The target is a DUF3467 domain-containing protein from Alphaproteobacteria.

Target sequence: MKRKTHPVVDKAEVSIDFPDKFYMGSFARGSTFEAKSEDDGLFIRLTRPGDDKRTAEFHLHHHLLADILAEWAKSLSESEPMEKTHRETLLDALTKVKAQLQRKA

Starting binder sequence: SEEAERRRVRRIARRLYREYLRGVRELELPSPNYRAYTVPLSEDRAIFIVAYYNPETDILSADLFLAPTPEALAQ

A model of the two together, with the target as the first chain:
């Protein structure tokens, strides 16, 4: 099934220390991401194309996602106001998410 | 296929998560390409993570769950 992808604007890094190996993934310009709502969580995929291709997939379960958003809201209330352009972009995105969450099942 | 593997990894991740919640301290991992661990968020809450790396495809998969800390589970 075809998934919608978006460019990674800044940078994302992932590292995990396995018992017999170390994984390191760096996803910067030229990389893309996908995000998809699933039954029990949010799926995110990061892809770096080309000869040094790399893919990392994360499944954030809904209870964790909710806890993260609550902690972010608290942090925002304790911080200096966000720069206008960033604030407006995030407000637009969050408004769309809120509208979808408010639909009856 | 990649989709079938993803489903298998998620089933394994959910099994490990359930075992962790029941207080199993030493989780049995299916292979060295799995890692299960916690990252504390507070005194009583943590992120339980199951990571899997497929060396044939170079795909890293991680399932992240909200869980109690090991201390909170120990009562």
């Amino acid at each position: 099934m075809k998934r919608k992808t978006h460019p990674v604007v800044d940078k994302a890094e992932v590292s995990i220390d396995f018992p017999d190996k170390f994984y390191m993934g760096s996803f910067a310009r030229g990389s893309t991401f996908e995000a998809k709502s699933e039954d029990d969580g949010l799926f995110i995929r990061l892809t770096r194309p080309g000869d040094d291709k790399r893919t990392a997939e994360f499944h954030l379960h809904h209870h964790l996602l909710a806890d993260i958003l609550a902690e972010w809201a608290k942090s925002l209330s304790e911080s200096e106001p966000m720069e206008k352009t960033h604030r407006e972009t995030l407000l637009d995105a969050l408004t769309k998410v809120k509208a979808q969450l408010q639909r009856k099942a | 296929s990649e989709e079938a593997e993803r489903r298998r990894v998620r089933r394994i991740a959910r099994r490990l998560y359930r075992e962790y919640l029941r207080g199993v301290r030493e989780l049995e991992l299916p292979s060295p390409n799995y890692r299960a661990y916690t990252v504390p968020l507070s005194e009583d809450r943590a992120i339980f993570i199951v990571a899997y790396y497929n060396p044939e495809t170079d795909i890293l998969s991680a399932d992240l769950f909200l869980a109690p800390t090991p201390e909170a589970l120990a009562q």

All structures and outcomes here are computed predictions, untested by experiment.

## Variant 1

If alanine 62 to isoleucine and phenylalanine 65 to tyrosine were the only differences from the starting binder, our first parent, would binding remain the same?

Result: No, it is predicted to decrease. Ile62 keeps the backbone hydrogen bonds to target Glu57 and His59 and touches Ile16 as well as Phe58. Tyr65 still rests on target His61, but binder Asp63 loses its hydrogen bond to target His59. Neither mutation can be blamed individually.

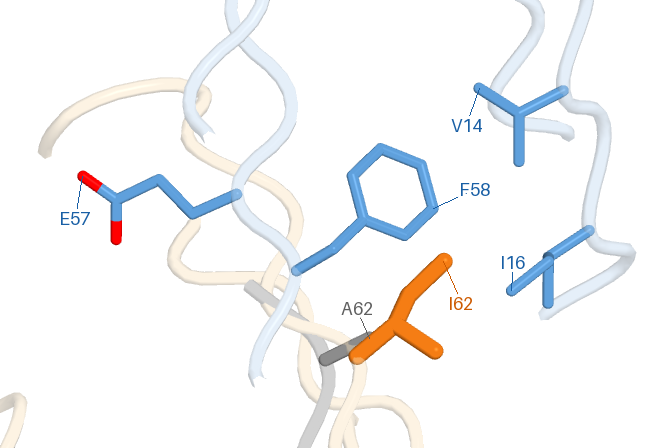
Alanine 62 to isoleucine, with the old side chain gray, the new one orange, and target Val14, Ile16, Glu57 and Phe58 blue. Here and below, any dashes link polar atoms that lie close in one sampled model; the text goes by what most predictions agree on, which may be fewer bonds.

## Variant 2

True or false: mutating binder arginine 35 to methionine and alanine 51 to arginine changes binding very little.

Result: False; predicted binding deteriorates sharply, and no reliable complex emerges. Methionine cannot replace arginine's hydrogen bond to the backbone of target Asp17, and Arg51 may force a long, charged side chain against target Ile16.

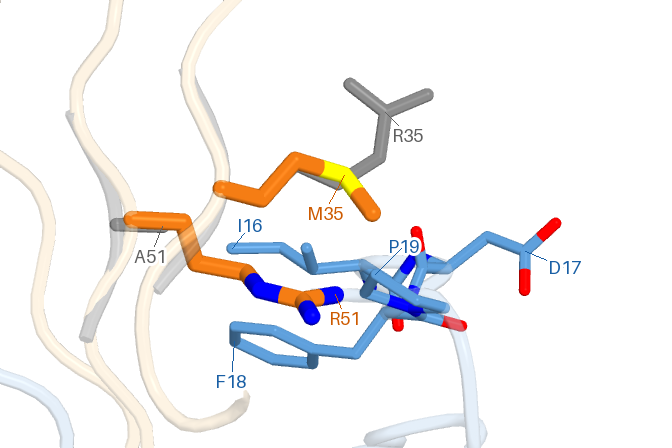
Arginine 35 to methionine and alanine 51 to arginine, overlaid on the parent's pose beside target Ile16, Asp17 and Phe18.

## Variant 3

Is a binder with alanine 62 to valine better, worse or the same as the parent?

Result: Better, by prediction, and it becomes the parent. Val62, on the third strand, retains the backbone bonds and the contact with target Phe58, while binder Leu64 shifts from target Leu64 onto that same ring. Valine suits strands, and its modest extra bulk probably tightens this packing.

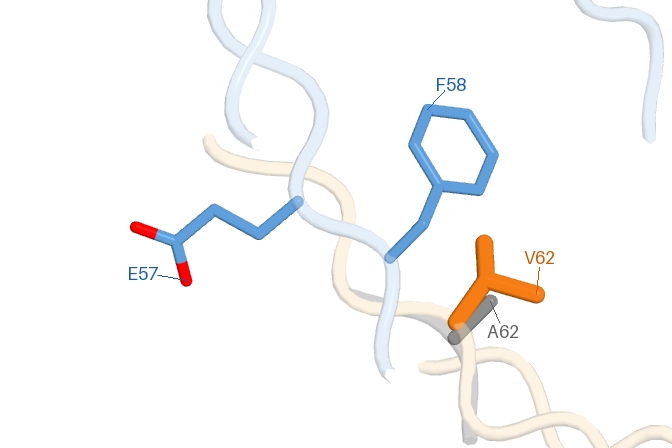
Alanine 62 to valine, beside target Glu57 and Phe58.

## Variant 4

If we introduce leucine 41 to tyrosine and leucine 60 to methionine, should we expect the binder to improve?

Result: No, expect a steep decline, with no dependable binding pose. Leu41 only grazes the target, whereas Leu60 nestles among target Val14, Ile16, Phe18, Tyr23 and Ala56. Disturbing that hydrophobic cluster seems the likelier cause, though the mutations are not separated.

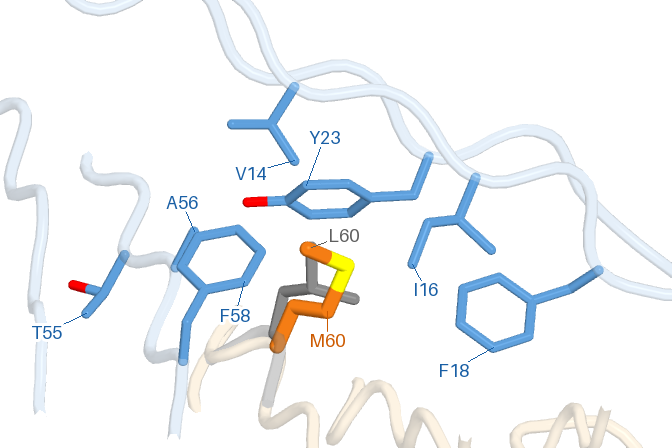
Leucine 60 to methionine, among target Val14, Ile16, Phe18 and Tyr23.

## Variant 5

If binder leucine 60 to isoleucine were the only difference from the parent, would binding remain the same?

Result: No, it is predicted to decrease greatly, and the binder can no longer be placed with confidence. Isoleucine matches leucine in size but branches closer to the backbone, suggesting that the target's cluster selects for shape as well as hydrophobicity.

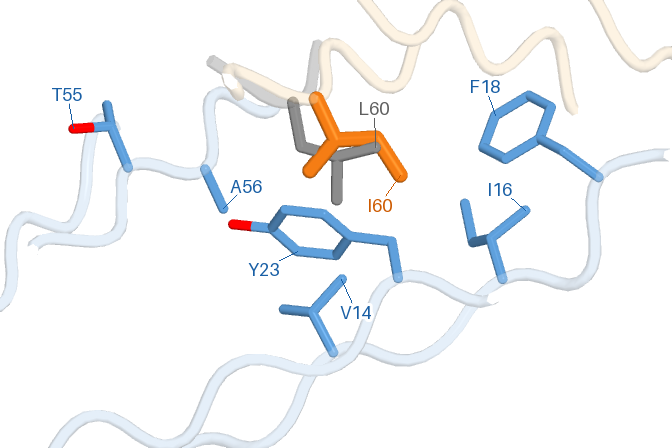
Leucine 60 to isoleucine, among target Val14, Ile16, Phe18 and Tyr23.

## Variant 6

True or false: mutating binder isoleucine 59 to threonine and phenylalanine 65 to serine changes binding very little.

Result: False; predicted binding improves, and both mutations are kept. Thr59 still lies against target Thr55 and Glu57, and Ser65 against target His61. Smaller polar side chains plausibly suit these polar neighbours. Elsewhere, binder Arg6 switches its salt bridge from target Glu57 to Glu38.

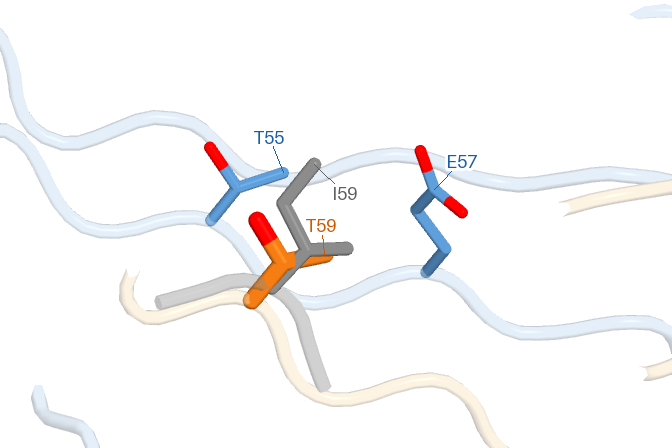
Isoleucine 59 to threonine, beside target Thr55 and Glu57.

## Variant 7

Is a binder with alanine 51 to glutamate and leucine 64 to isoleucine better, worse or the same as the parent?

Result: Far worse in the prediction, which yields no trustworthy pose. Glu51 would bring charge to the hydrophobic target residues Ile16 and Phe18, and Ile64 would reshape the contact with target Phe58. Either could be responsible.

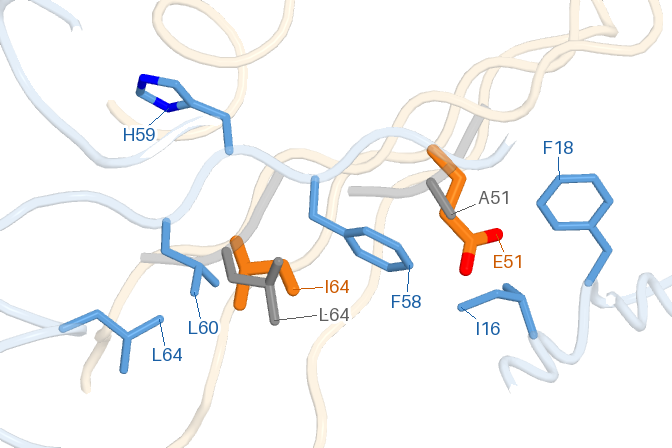
Alanine 51 to glutamate and leucine 64 to isoleucine, with target Ile16, Phe18 and Phe58.

## Variant 8

If we introduce arginine 6 to tyrosine and tyrosine 34 to tryptophan, should we expect the binder to improve?

Result: Yes, improvement is expected, and both mutations carry forward. Arg6, on the first helix, pairs with target Glu38 but sits near the target's positive Lys36 and Arg45. Tyr6 avoids that repulsion, stays against target Phe43 and hydrogen-bonds to Glu38 and His59. Binder position 34 only skims the target with either ring, so Tyr6 probably matters more.

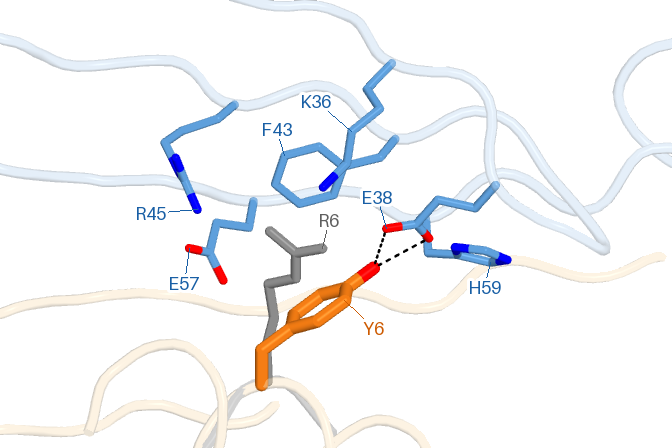
Arginine 6 to tyrosine, among target Lys36, Glu38, Phe43, Arg45 and His59.

## Variant 9

If binder leucine 60 to glutamate and serine 65 to tyrosine were the only differences from the parent, would binding remain the same?

Result: No, predicted binding drops steeply, leaving no convincing complex. Burying a carboxylate in the hydrophobic cluster that holds Leu60 is probably costly. Tyr65 also returns a bulky ring beside target His61.

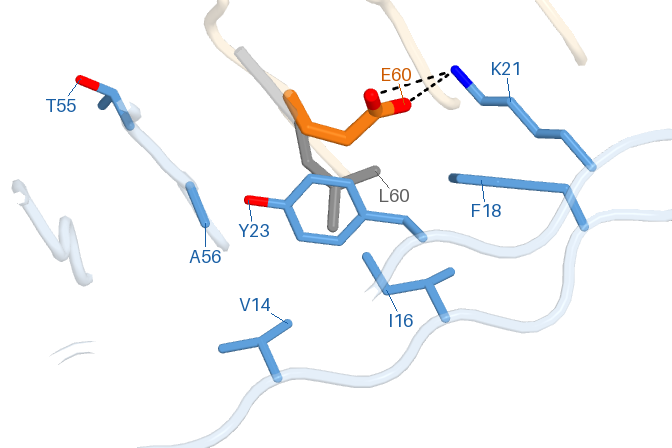
Leucine 60 to glutamate, among target Ile16, Phe18, Lys21 and Tyr23.

## Variant 10

True or false: mutating binder tyrosine 52 to arginine and alanine 74 to glutamine changes binding very little.

Result: True, as modelled, so the parent stays. Position 52 only brushes target Phe18 before and after, and position 74, on the second helix, makes no lasting contact.

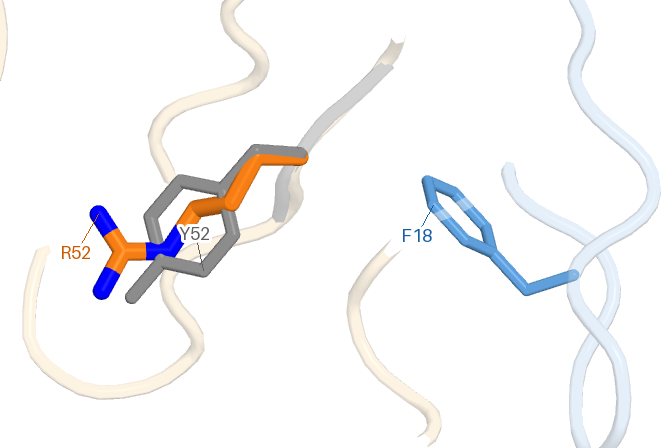
Tyrosine 52 to arginine, near target Phe18.

## Variant 11

Is a binder with tyrosine 6 to glutamate and alanine 51 to isoleucine better, worse or the same as the parent?

Result: It is predicted to be much worse. Glu6 gains a salt bridge to target Lys36 but gives up tyrosine's hydrogen bonds and faces the like charge of target Glu38. Ile51 touches target Ile16 but loses Phe18. Both changes may contribute.

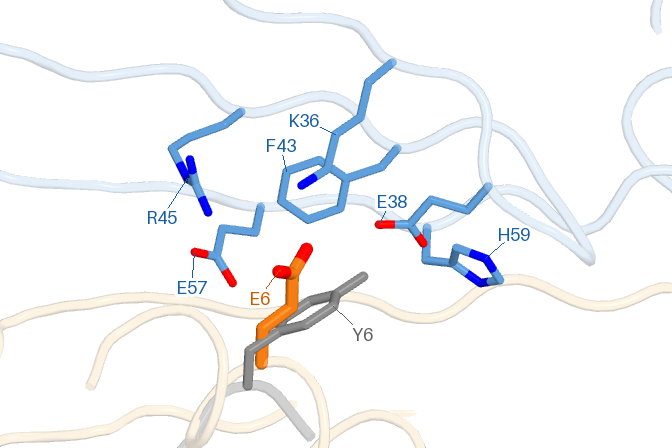
Tyrosine 6 to glutamate, among target Lys36, Glu38, Phe43 and His59.

## Variant 12

If we introduce tyrosine 53 to methionine and leucine 64 to asparagine, should we expect the binder to improve?

Result: No, expect a large decline. Met53 still meets target Phe18 and Tyr23, though without an aromatic ring. Asn64 preserves the strand pairing and adds a hydrogen bond to the backbone of target His59, but leaves target Phe58 for target Leu60. Poorer hydrophobic packing at either site could explain the loss.

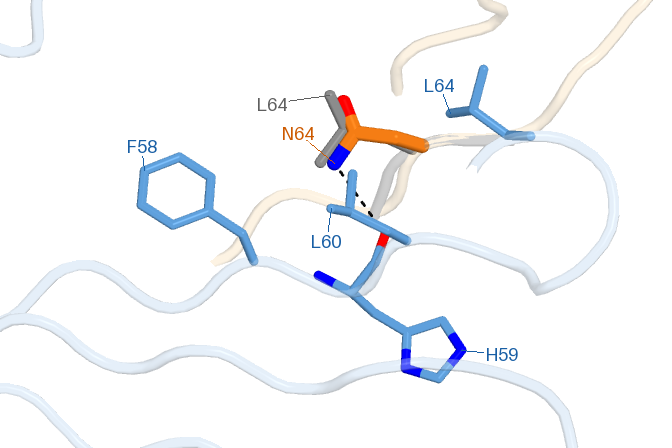
Leucine 64 to asparagine, beside target Phe58, His59 and Leu60.

## Variant 13

If binder tyrosine 6 to valine and leucine 60 to alanine were the only differences from the parent, would binding remain the same?

Result: No, it is predicted to fall sharply. Val6 reaches target Phe43 but cannot make tyrosine's hydrogen bonds. Ala60 keeps its backbone bonds, yet its packing shrinks to target Tyr23, probably leaving a cavity.

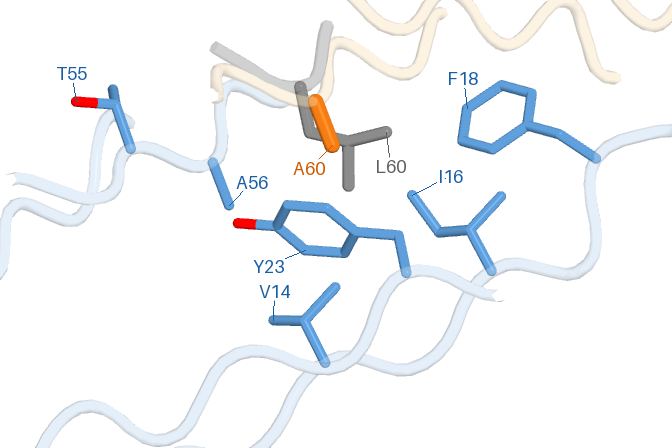
Leucine 60 to alanine, among target Val14, Ile16, Phe18 and Tyr23.

## Variant 14

True or false: mutating binder tyrosine 6 to arginine and valine 62 to isoleucine changes binding very little.

Result: False; computed binding deteriorates greatly. Arg6 trades tyrosine's hydrogen bonds for a salt bridge with target Glu38 and again approaches target Lys36 and Arg45. Ile62 extends to target Ile16, as in variant 1. Repulsion and crowding are both plausible causes.

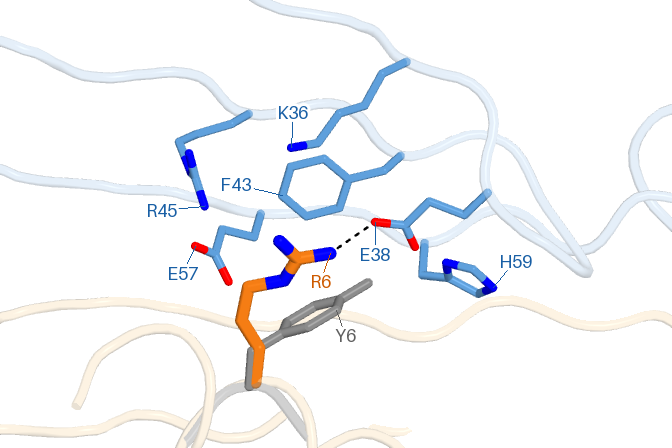
Tyrosine 6 to arginine, among target Lys36, Glu38, Phe43 and Arg45.

## Variant 15

Is a binder with valine 62 to histidine better, worse or the same as the parent?

Result: Far worse, by prediction, with no well-defined pose. A larger, polar ring probably fits poorly beside target Phe58 and may disrupt the backbone pairing with target Glu57 and His59.

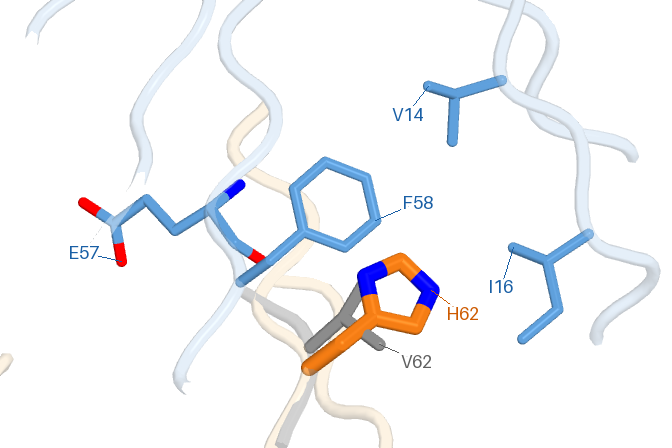
Valine 62 to histidine, beside target Ile16, Glu57 and Phe58.

## Variant 16

If we introduce leucine 41 to methionine, should we expect the binder to improve?

Result: No, expect no meaningful change; the parent stays. Like leucine, methionine at this first-strand position hardly reaches target Leu64 and Asp67.

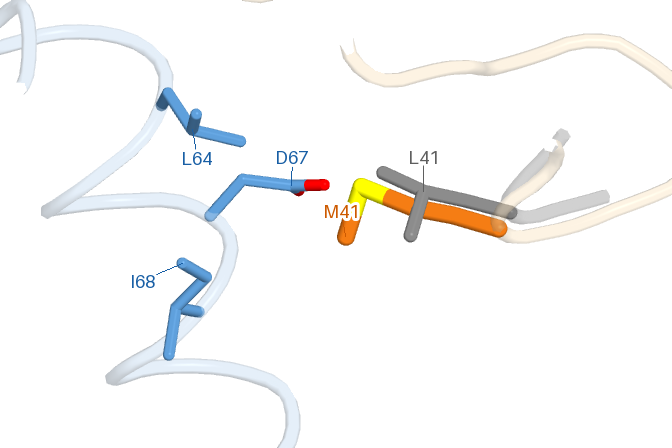
Leucine 41 to methionine, near target Leu64, Asp67 and Ile68.

## Variant 17

If binder alanine 51 to leucine were the only difference from the parent, would binding remain the same?

Result: No, a large decrease is predicted. Leu51, on the second strand, retains target Ile16 but loses Phe18, and binder Asn33 loses its hydrogen bond to target Lys21. The space seems to fit only a small side chain, consistent with the declines in variants carrying arginine, glutamate or isoleucine here.

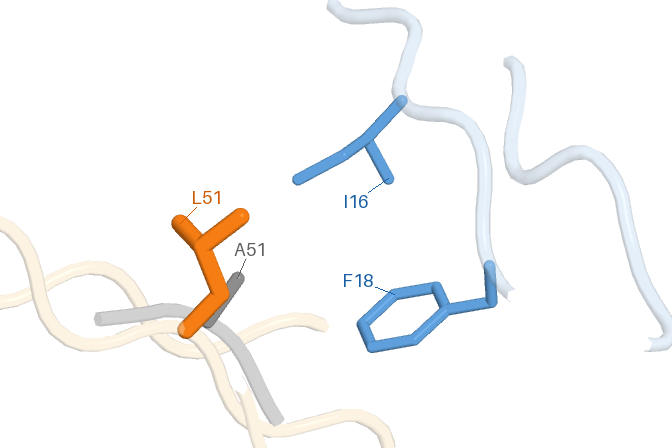
Alanine 51 to leucine, beside target Ile16 and Phe18.

## Variant 18

True or false: mutating binder arginine 35 to valine and leucine 41 to tryptophan changes binding very little.

Result: False; predicted binding improves, and this variant becomes the parent. Trp41 spans the gap to a target helix, hydrogen-bonding to its Asp67 and lying against Asp67, Ile68 and Glu71. Val35 keeps target Phe18 but gives up Ile16 and the bond to Asp17. The new contacts point to tryptophan, although neither mutation is tested alone.

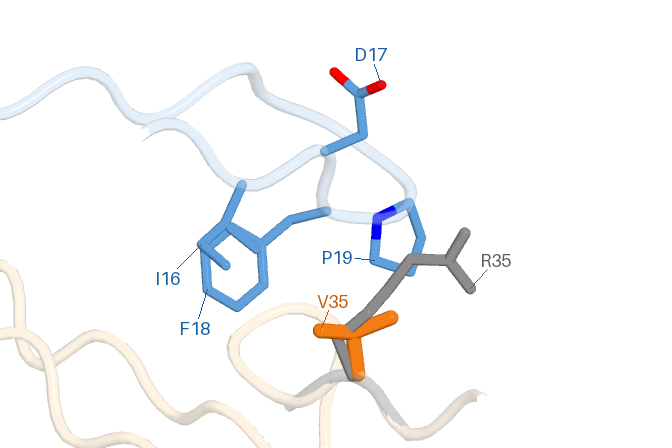
Arginine 35 to valine, beside target Ile16, Asp17 and Phe18.

## Variant 19

Is a binder with arginine 10 to alanine and leucine 60 to methionine better, worse or the same as the parent?

Result: Much worse, as modelled. Ala10 forfeits salt bridges to target Glu38 and Asp40 and a hydrogen bond to His59, and binder Tyr6 also loses its bond to that histidine. Met60 keeps most of leucine's partners but misses target Ala56. The cost may come from either site.

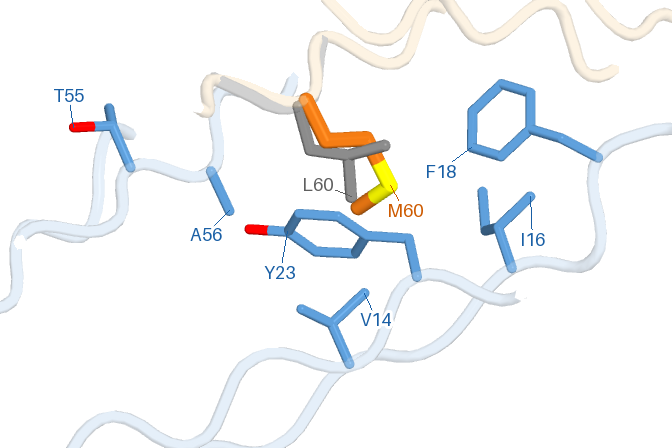
Leucine 60 to methionine, among target Val14, Ile16, Phe18, Tyr23 and Ala56.

## What the target wants

The best design is variant 18, predicted to bind far better than the starting binder. It carries arginine 6 to tyrosine, tyrosine 34 to tryptophan, arginine 35 to valine, leucine 41 to tryptophan, isoleucine 59 to threonine, alanine 62 to valine and phenylalanine 65 to serine.

Final binder sequence: SEEAEYRRVRRIARRLYREYLRGVRELELPSPNWVAYTVPWSEDRAIFIVAYYNPETDTLSVDLSLAPTPEALAQ

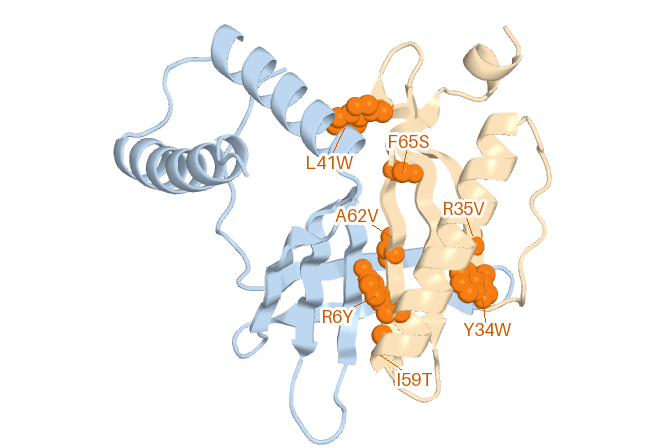
The final complex, with the target pale blue, the binder pale orange and the side chains that differ from the start as orange spheres.

The predictions favor a binder strand that pairs with the target's backbone from Thr55 to His61 and presents closely fitted hydrophobic side chains: Leu60 in the cluster around target Ile16, Phe18 and Tyr23, and Val62 and Leu64 against target Phe58. Alongside, they favor the binder's small Ala51 and aromatic Tyr53.

On the less direct evidence of paired mutations, they also favor small polar residues at binder positions 59 and 65, a neutral hydrogen-bonding Tyr6 and positive Arg10 facing target Glu38 and His59, and a large Trp41 reaching the target's helix at Asp67.

The predictions argue against enlarging binder Ala51, replacing Leu60 even with isoleucine, or placing histidine at 62. Charge at position 6, isoleucine at 62, tyrosine at 65 and replacements of Arg10, Tyr53 or Leu64 also look unfavorable, though each is tried only alongside another mutation.